Engineer: The target is a TetR family transcriptional regulator from Actinomycetes.

Target sequence: MSPEERRRMIVQSVLPLLVEHGSGVTTSQIARAAGIGEGTVFRVFKDKDELFATCFAEALKPDQVLDAIAVIDLEQSLDDRLVEAADALSAHLQRMGALMAVMHGSGRRPEHRHDPGDGRDRRKESMTAMREAMAELFEPERERLRLPAAQLAALFLSLLFSGRMRFDANGDEPTTMELVDVFLNGAVEAA

Starting minibinder: MRIMTLEEAAKEVFELISEAEGEDPSDDAYDEDYYGDDEDDEEFLMFFKFYTLQFYKVYLKEANQ

Here is the predicted structure of the unmutated complex.
Amino acid sequence: MSPEERRRMIVQSVLPLLVEHGSGVTTSQIARAAGIGEGTVFRVFKDKDELFATCFAEALKPDQVLDAIAVIDLEQSLDDRLVEAADALSAHLQRMGALMAVMHGSGRRPEHRHDPGDGRDRRKESMTAMREAMAELFEPERERLRLPAAQLAALFLSLLFSGRMRFDANGDEPTTMELVDVFLNGAVEAA
Amino acid sequence: MRIMTLEEAAKEVFELISEAEGEDPSDDAYDEDYYGDDEDDEEFLMFFKFYTLQFYKVYLKEANQ
């Protein structure tokens, strides 16, 4: 097992624990979740701050969300496919909020990781991958779509983020199911 | 106790994401690239906005305890 694979396995074991317990997670809990001794954890990571920063960086990657969308069963209804995708996106965004709160409270020190590439280009590639994954969910209905699948995917993503992102909402937000239903069928019932 | 504003939360989120991606820590670099009016840039900004709101909700909840 490569050092990178070991780091990734530890991160994947710890990430759910960190999301659930926040900055209150202990070294002992980390080691138990990873199935290794505390000493082994800190041979791989310099300290808790490096581990948390690595967990955050890993969670920021779209891979988990893209994988969740990719396994959605295309034989279920389009409504159900979109609800499932929207829930995966929402869960990801909620996890990121919790992790950012952990990073903010930890006094995290930045380490400049100079991977090749422009971060803006990586973000654009991530958005393109997200749109493409979403567009695939429309493919079974391709012949009956009112707009190209790529355009519908982009509109749906915009709707999900816009409608659910109001900080001052007083619980008037539609459920995922309601939002998907309105999106697919419009705001006015057909005659 | 001092409570950060939503605007300060947005800067925090932007910095956290930029550092995690290994970007130049200068926030101005992203602002200058944004002037391009690209549709992909609009989606990026929506992600940052959503991340900021989720972070700030958690932050305020913890600060009120």

Analyst: All structures and binding changes here are computed predictions, unconfirmed by measurement.

Engineer: What happens with Phe44 to Trp, Gln54 to Lys and Glu62 to Val in the binder?

Analyst: This variant is predicted to be very damaging. In the incumbent, the best design so far, all three sit in helix 3: Phe44 rests against target Arg123, Gln54 meets target Leu93, and Glu62 grazes target Ala101. The variant has no reliable placement, so crowding by the larger ring is only a possibility.

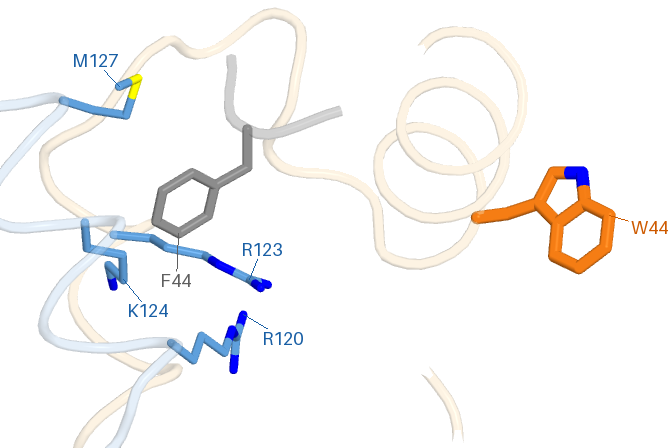
Phe44 to Trp, overlaid on the starting pose near target Arg123 and Met127, with the old side chain gray, the new orange and target residues blue. These views use one predicted model apiece and draw its polar contacts as dashes; the text goes by what most predictions agree on, which may be fewer bonds.

Engineer: And Tyr30 to Glu, Leu53 to Tyr and Lys57 to Leu?

Analyst: The modelled interaction gets much weaker. Tyr30 in helix 2 has no consistent partner on the target. In helix 3, Leu53 and Lys57 both touch target Phe167, and Leu53 also meets target Met165. Tyrosine may fit that patch poorly, but the new contacts are uncertain.

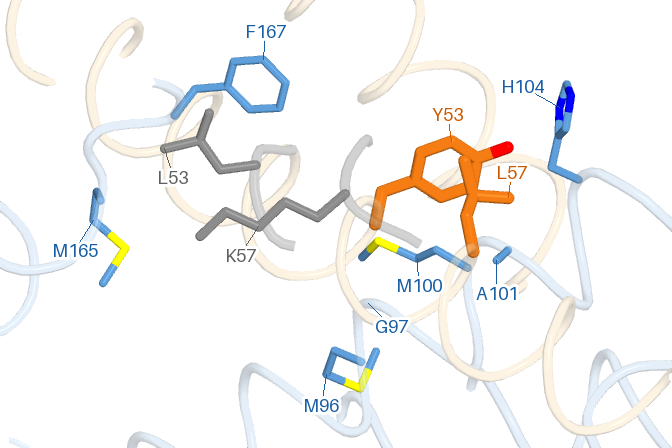
Leu53 to Tyr and Lys57 to Leu, overlaid on the starting pose near target Met165 and Phe167.

Engineer: What about Glu12 to Pro, Asp38 to Ala and Leu53 to Phe?

Analyst: Together they are predicted to be severely damaging. They remove the side chain at position 12 that sits against target His104, where Glu12 makes a hydrogen bond, and the loop charge that pairs with target Lys124. Proline may also distort helix 1, while phenylalanine adds bulk beside target Met165.

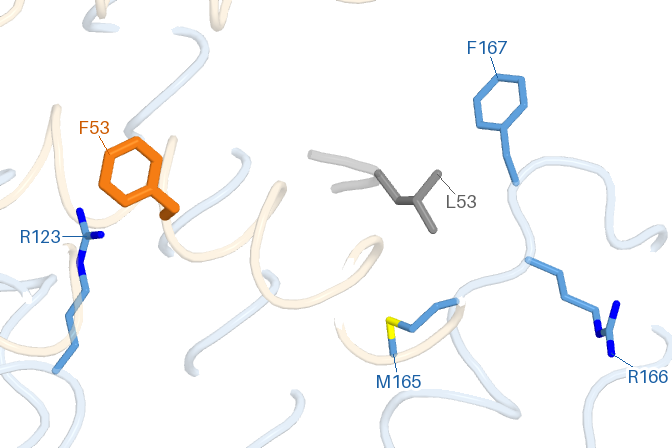
Leu53 to Phe, overlaid on the starting pose near target Met165 and Phe167.

Engineer: How do Val13 to Ala and Glu43 to Val fare?

Analyst: They make the modelled interaction far weaker. Val13 in helix 1 contacts target Met100, while Glu43 in helix 3 lies against target Met127 and forms a salt bridge with target Arg131. Alanine offers less nonpolar surface and valine has no charge, so either loss could matter.

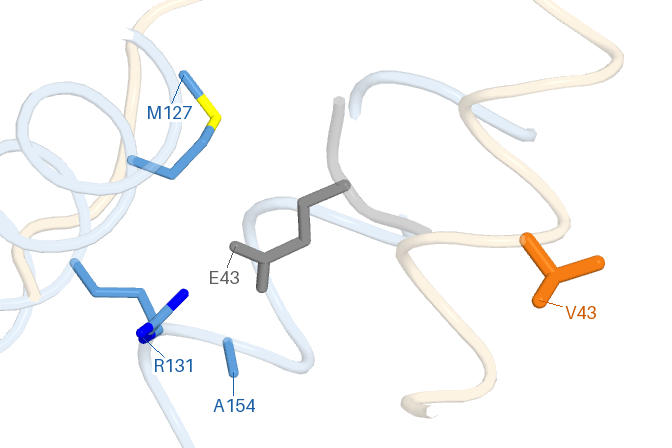
Glu43 to Val, overlaid on the starting pose near target Met127 and Arg131.

Engineer: And Asp31 to Glu with Phe50 to Met?

Analyst: The pair is predicted to be highly damaging. Asp31 in helix 2 makes no lasting target contact, whereas Phe50 in helix 3 nestles among target Leu93, Phe161 and Met165. Flexible methionine may replace the ring poorly, though its effect is not isolated and its placement is unsure.

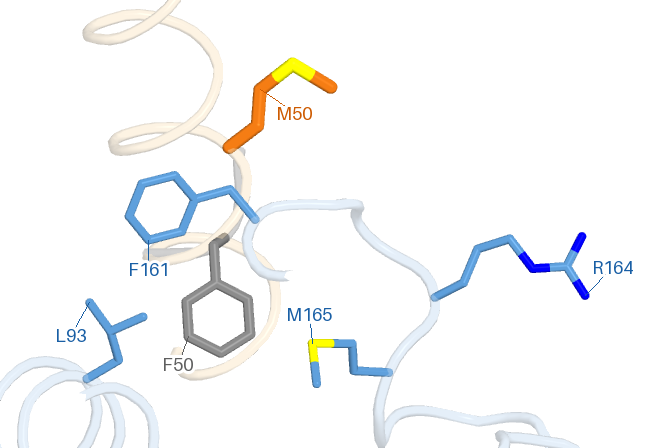
Phe50 to Met near target Leu93, Phe161 and Met165.

Engineer: What do Leu16 to Ile, Glu21 to Ser and Glu43 to Asp do?

Analyst: The modelled interaction gets weaker. In helix 1, Leu16 fits against target Phe56, Met100 and Met103, and Glu21 touches target Leu60 and pairs with target Arg123. Serine cannot keep that salt bridge, and the shorter aspartate may struggle to reach target Arg131. No dependable structure settles this.

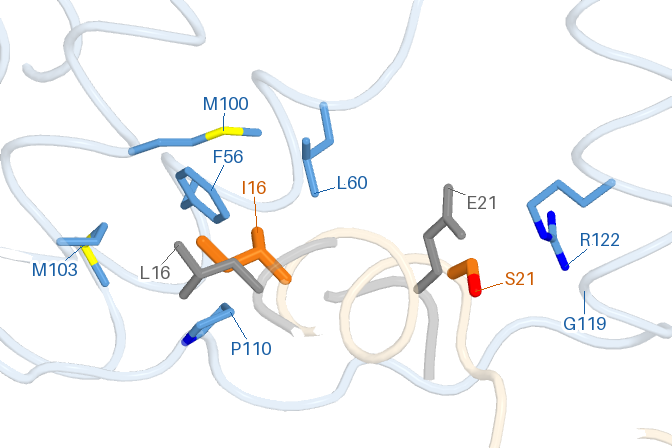
Leu16 to Ile and Glu21 to Ser near target Phe56, Leu60 and Met100.

Engineer: Suppose Glu43 to Asp comes with Phe44 to Tyr and Phe50 to Val?

Analyst: That is predicted to be very damaging. These helix 3 substitutions shorten the acid facing target Arg131, add a hydroxyl near target Arg123 and remove the ring beside target Phe161. Their effects cannot be separated.

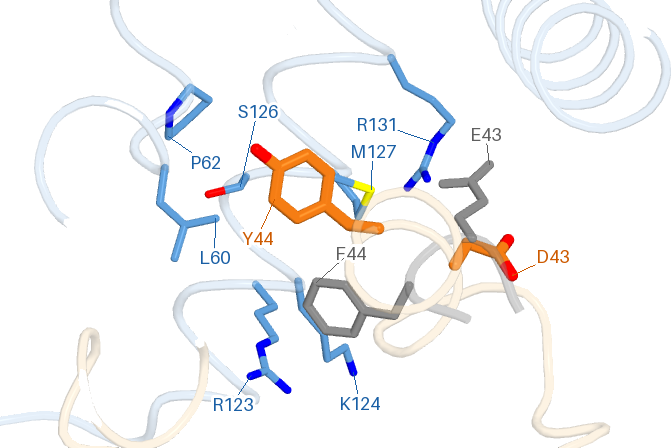
Phe44 to Tyr and Glu43 to Asp, overlaid on the starting pose near target Arg123, Met127 and Arg131.

Engineer: How about Leu16 to Asp and Ile17 to Val?

Analyst: The modelled interaction becomes much weaker. These helix 1 neighbours cover a nonpolar patch formed by target Phe56, Leu60, Met100 and Met103. Burying a charge there is probably costly, and valine would fill less space than isoleucine.

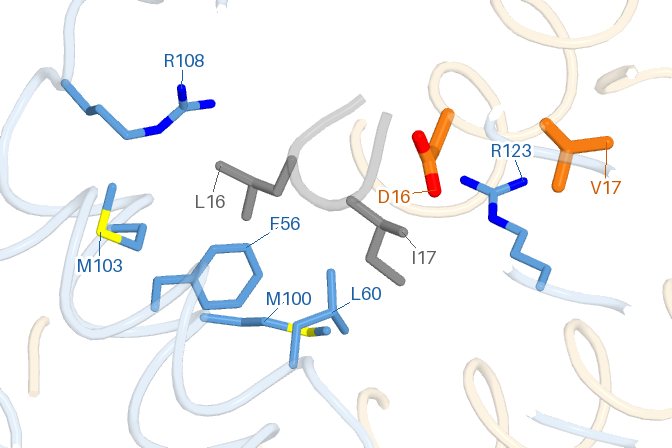
Leu16 to Asp and Ile17 to Val, overlaid on the starting pose near target Phe56, Leu60 and Met100.

Engineer: And Glu12 to Ile with Glu43 to Asn?

Analyst: This pair is predicted to be strongly damaging. An isoleucine side chain cannot hydrogen bond to target His104, and neutral asparagine cannot form a salt bridge with target Arg131. Either loss may contribute.

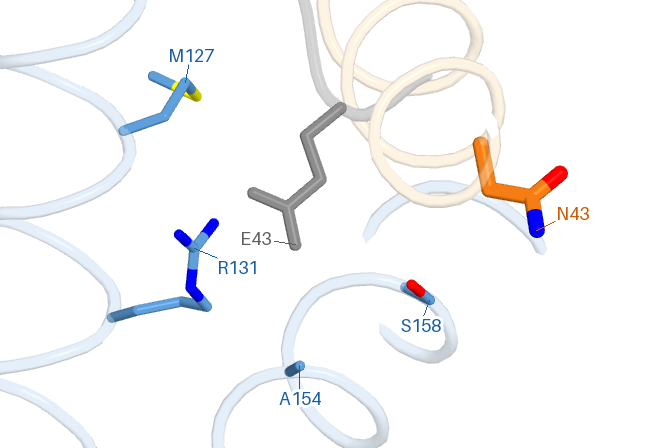
Glu43 to Asn, overlaid on the starting pose near target Met127 and Arg131.

Engineer: What follows from Leu16 to Gln, Phe47 to Leu and Phe55 to Leu?

Analyst: A far weaker modelled interaction. In helix 3, Phe47 lies against target Met127 and Phe161, and Phe55 against target Met100, Ala101 and His104. Leucines may cover these surfaces less fully, while glutamine would bring a polar amide to the patch around target Phe56.

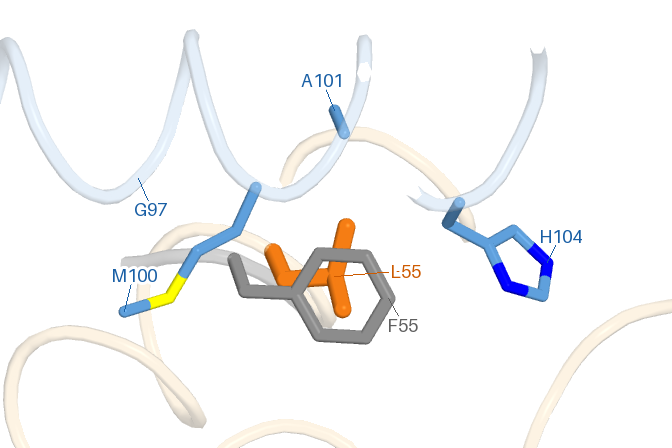
Phe55 to Leu, overlaid on the starting pose near target Met100, Ala101 and His104.

Engineer: What about Phe50 to Asn and Gln54 to His?

Analyst: They are predicted to be severely damaging. Both original residues contact target Leu93. Asparagine may be too short to span that residue and target Phe161, or the rigid histidine ring may fit badly. The variant cannot be positioned well enough to tell.

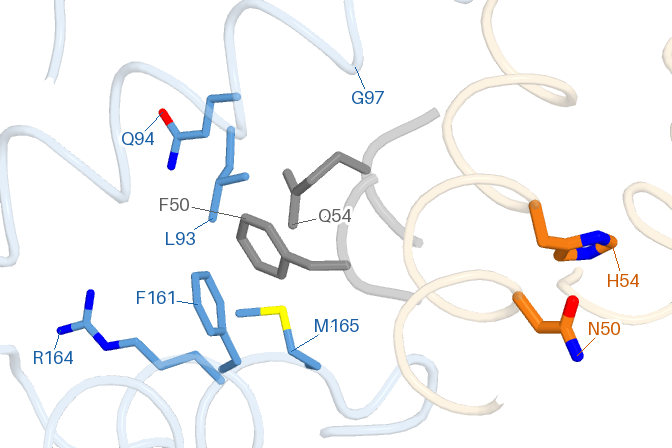
Phe50 to Asn and Gln54 to His, overlaid on the starting pose near target Leu93 and Phe161.

Engineer: And Asp40 to Ser, Phe47 to Arg and Phe48 to Ala?

Analyst: Here the modelled interaction gets much weaker. Serine gives up the salt bridge from Asp40 in helix 3 to target Arg131, and arginine would put a charge against nonpolar target Met127 and Phe161. Phe48 has no persistent target contact, though it might support the binder's fold.

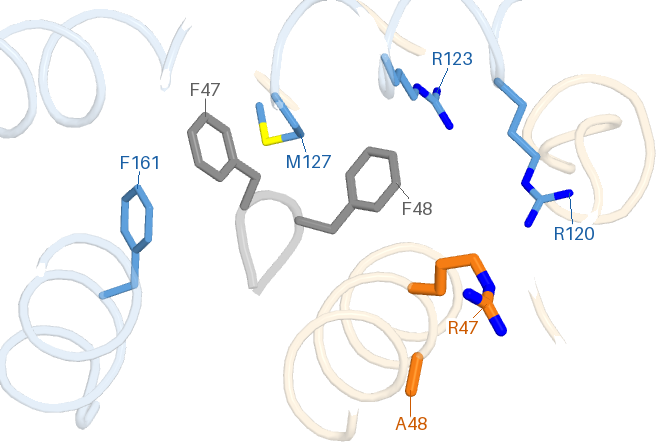
Phe47 to Arg and Phe48 to Ala, overlaid on the starting pose near target Met127 and Phe161.

Engineer: How do Met4 to Gln and Tyr30 to Asp fare?

Analyst: The variant is predicted to be very damaging. Met4, in a loop, leans on target His104, and Tyr30 has no regular partner on the target. These contacts do not readily explain so large an effect.

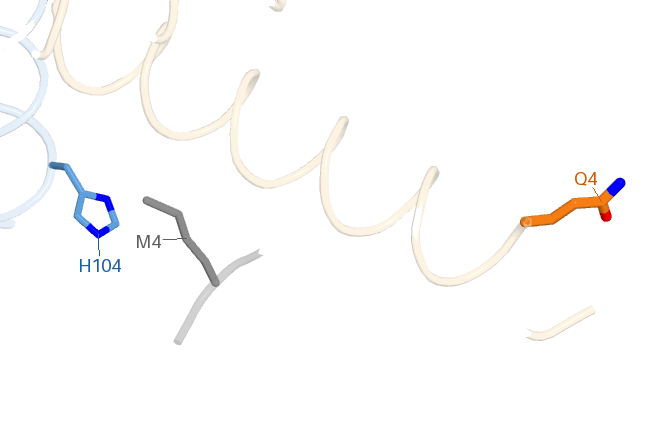
Met4 to Gln, overlaid on the starting pose near target His104.

Engineer: What about Glu23 to Tyr and Lys57 to Asp?

Analyst: The modelled interaction gets stronger, and this variant becomes the incumbent. Loop residue Glu23 hydrogen bonds to the backbone of target Gly119 and Arg120, whereas tyrosine only brushes target Arg123. Asp57 loses the contact lysine makes with target Phe167, and binder Phe50 parts from target Met165. These are mostly losses, so the contacts leave the gain unexplained.

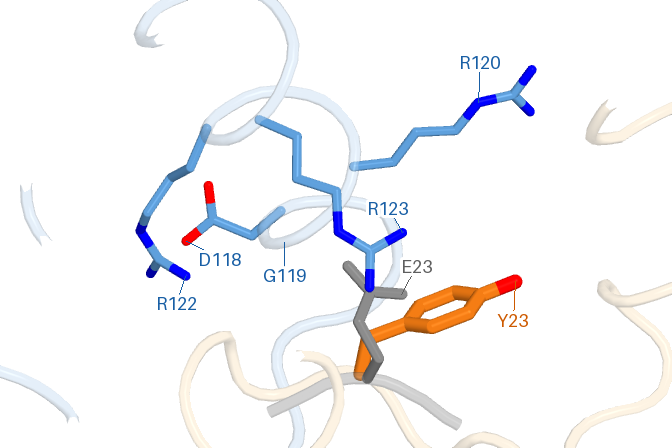
Glu23 to Tyr near target Gly119, Arg120 and Arg123.

Engineer: On that incumbent, what do Glu12 to Val, Ile17 to Leu and Phe55 to Leu do?

Analyst: They are predicted to be highly damaging, so the incumbent stays. Valine's side chain cannot hydrogen bond to target His104, and both leucines would reshape the surface meeting target Met100. Poorer packing is plausible, but the new arrangement is uncertain.

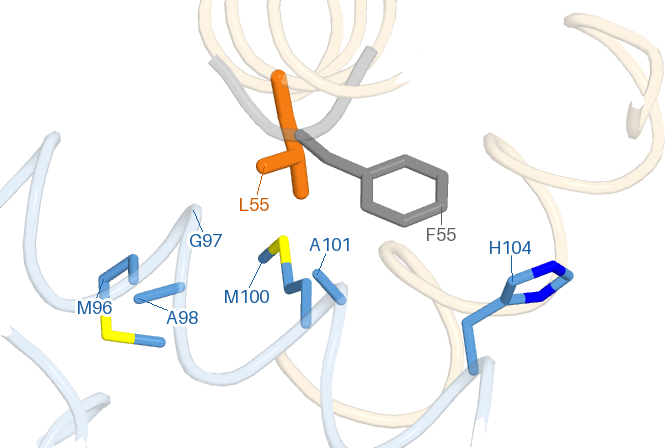
Phe55 to Leu, overlaid on the earlier design's pose near target Met100, Ala101 and His104.

Engineer: And Glu15 to Arg, Asp33 to Phe and Phe50 to Gln?

Analyst: This variant is predicted to be highly advantageous and becomes the incumbent. Gln50 keeps the contacts with target Leu93 and Phe161 and adds a hydrogen bond to the latter's backbone. Glutamine may combine reach and polarity as methionine, valine and asparagine cannot, though no variant isolates it. In helix 1, Arg15 drops a faint contact with target Arg109, and in helix 2, Phe33 just reaches target Arg123.

Elsewhere, binder Tyr23 settles against target Asp118 and Gly119, and binder Pro25 against target His114. Salt bridges from binder Glu19, Asp38 and Asp40 to target Arg109, Lys124 and Arg131, respectively, are lost.

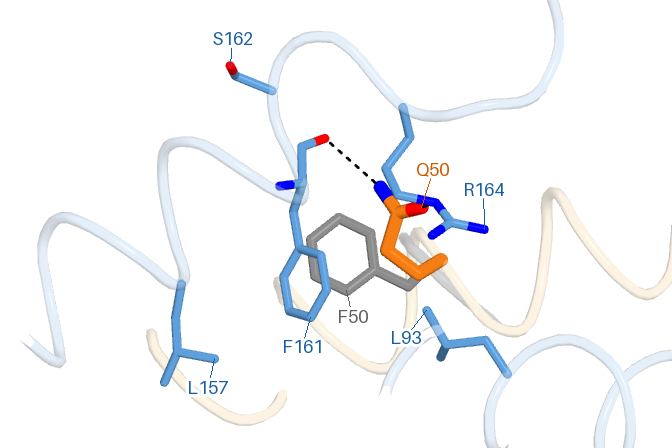
Phe50 to Gln near target Leu93 and Phe161.

Engineer: Which design ranks best overall?

Analyst: The one carrying Glu15 to Arg, Glu23 to Tyr, Asp33 to Phe, Phe50 to Gln and Lys57 to Asp. Its modelled interaction is far stronger than the starting design's.

Its sequence: MRIMTLEEAAKEVFRLISEAEGYDPSDDAYDEFYYGDDEDDEEFLMFFKQYTLQFYDVYLKEANQ

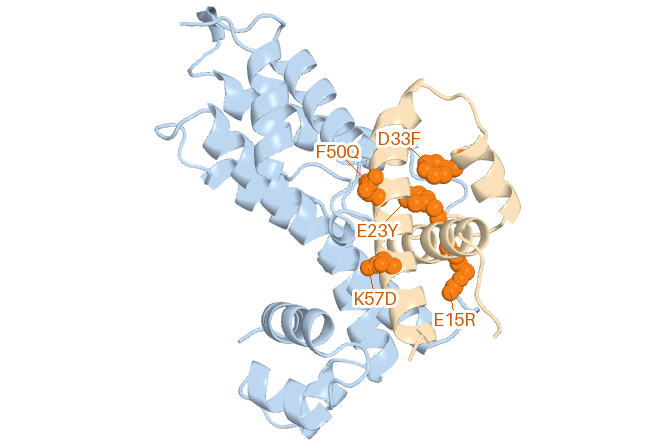
The whole final complex, with the target pale blue, the binder pale orange and side chains that differ from the start as orange spheres.

Engineer: What does this target want from a binder?

Analyst: The predictions favor a nonpolar core: aliphatic side chains at binder positions 13, 16 and 17 for the patch around target Met100, and aromatic rings at binder positions 44, 47, 51 and 55. Hydrogen bonds accompany it, from binder Glu12 to target His104, binder Tyr51 to target His92, and binder Gln50 to the backbone of target Phe161. They also favor acids facing the target's basic stretch. In the best design, binder Glu21 pairs with target Arg123, binder Asp38 and Asp41 with target Arg120, binder Asp40 with target Lys124, and binder Glu43 with target Arg131.

In the binder, the predictions disfavor polar or charged residues at position 16, leucine or arginine at 47, leucine at 55, and replacing the glutamates at 12 and 43. Every variant combines substitutions, so these preferences for single positions remain inferences.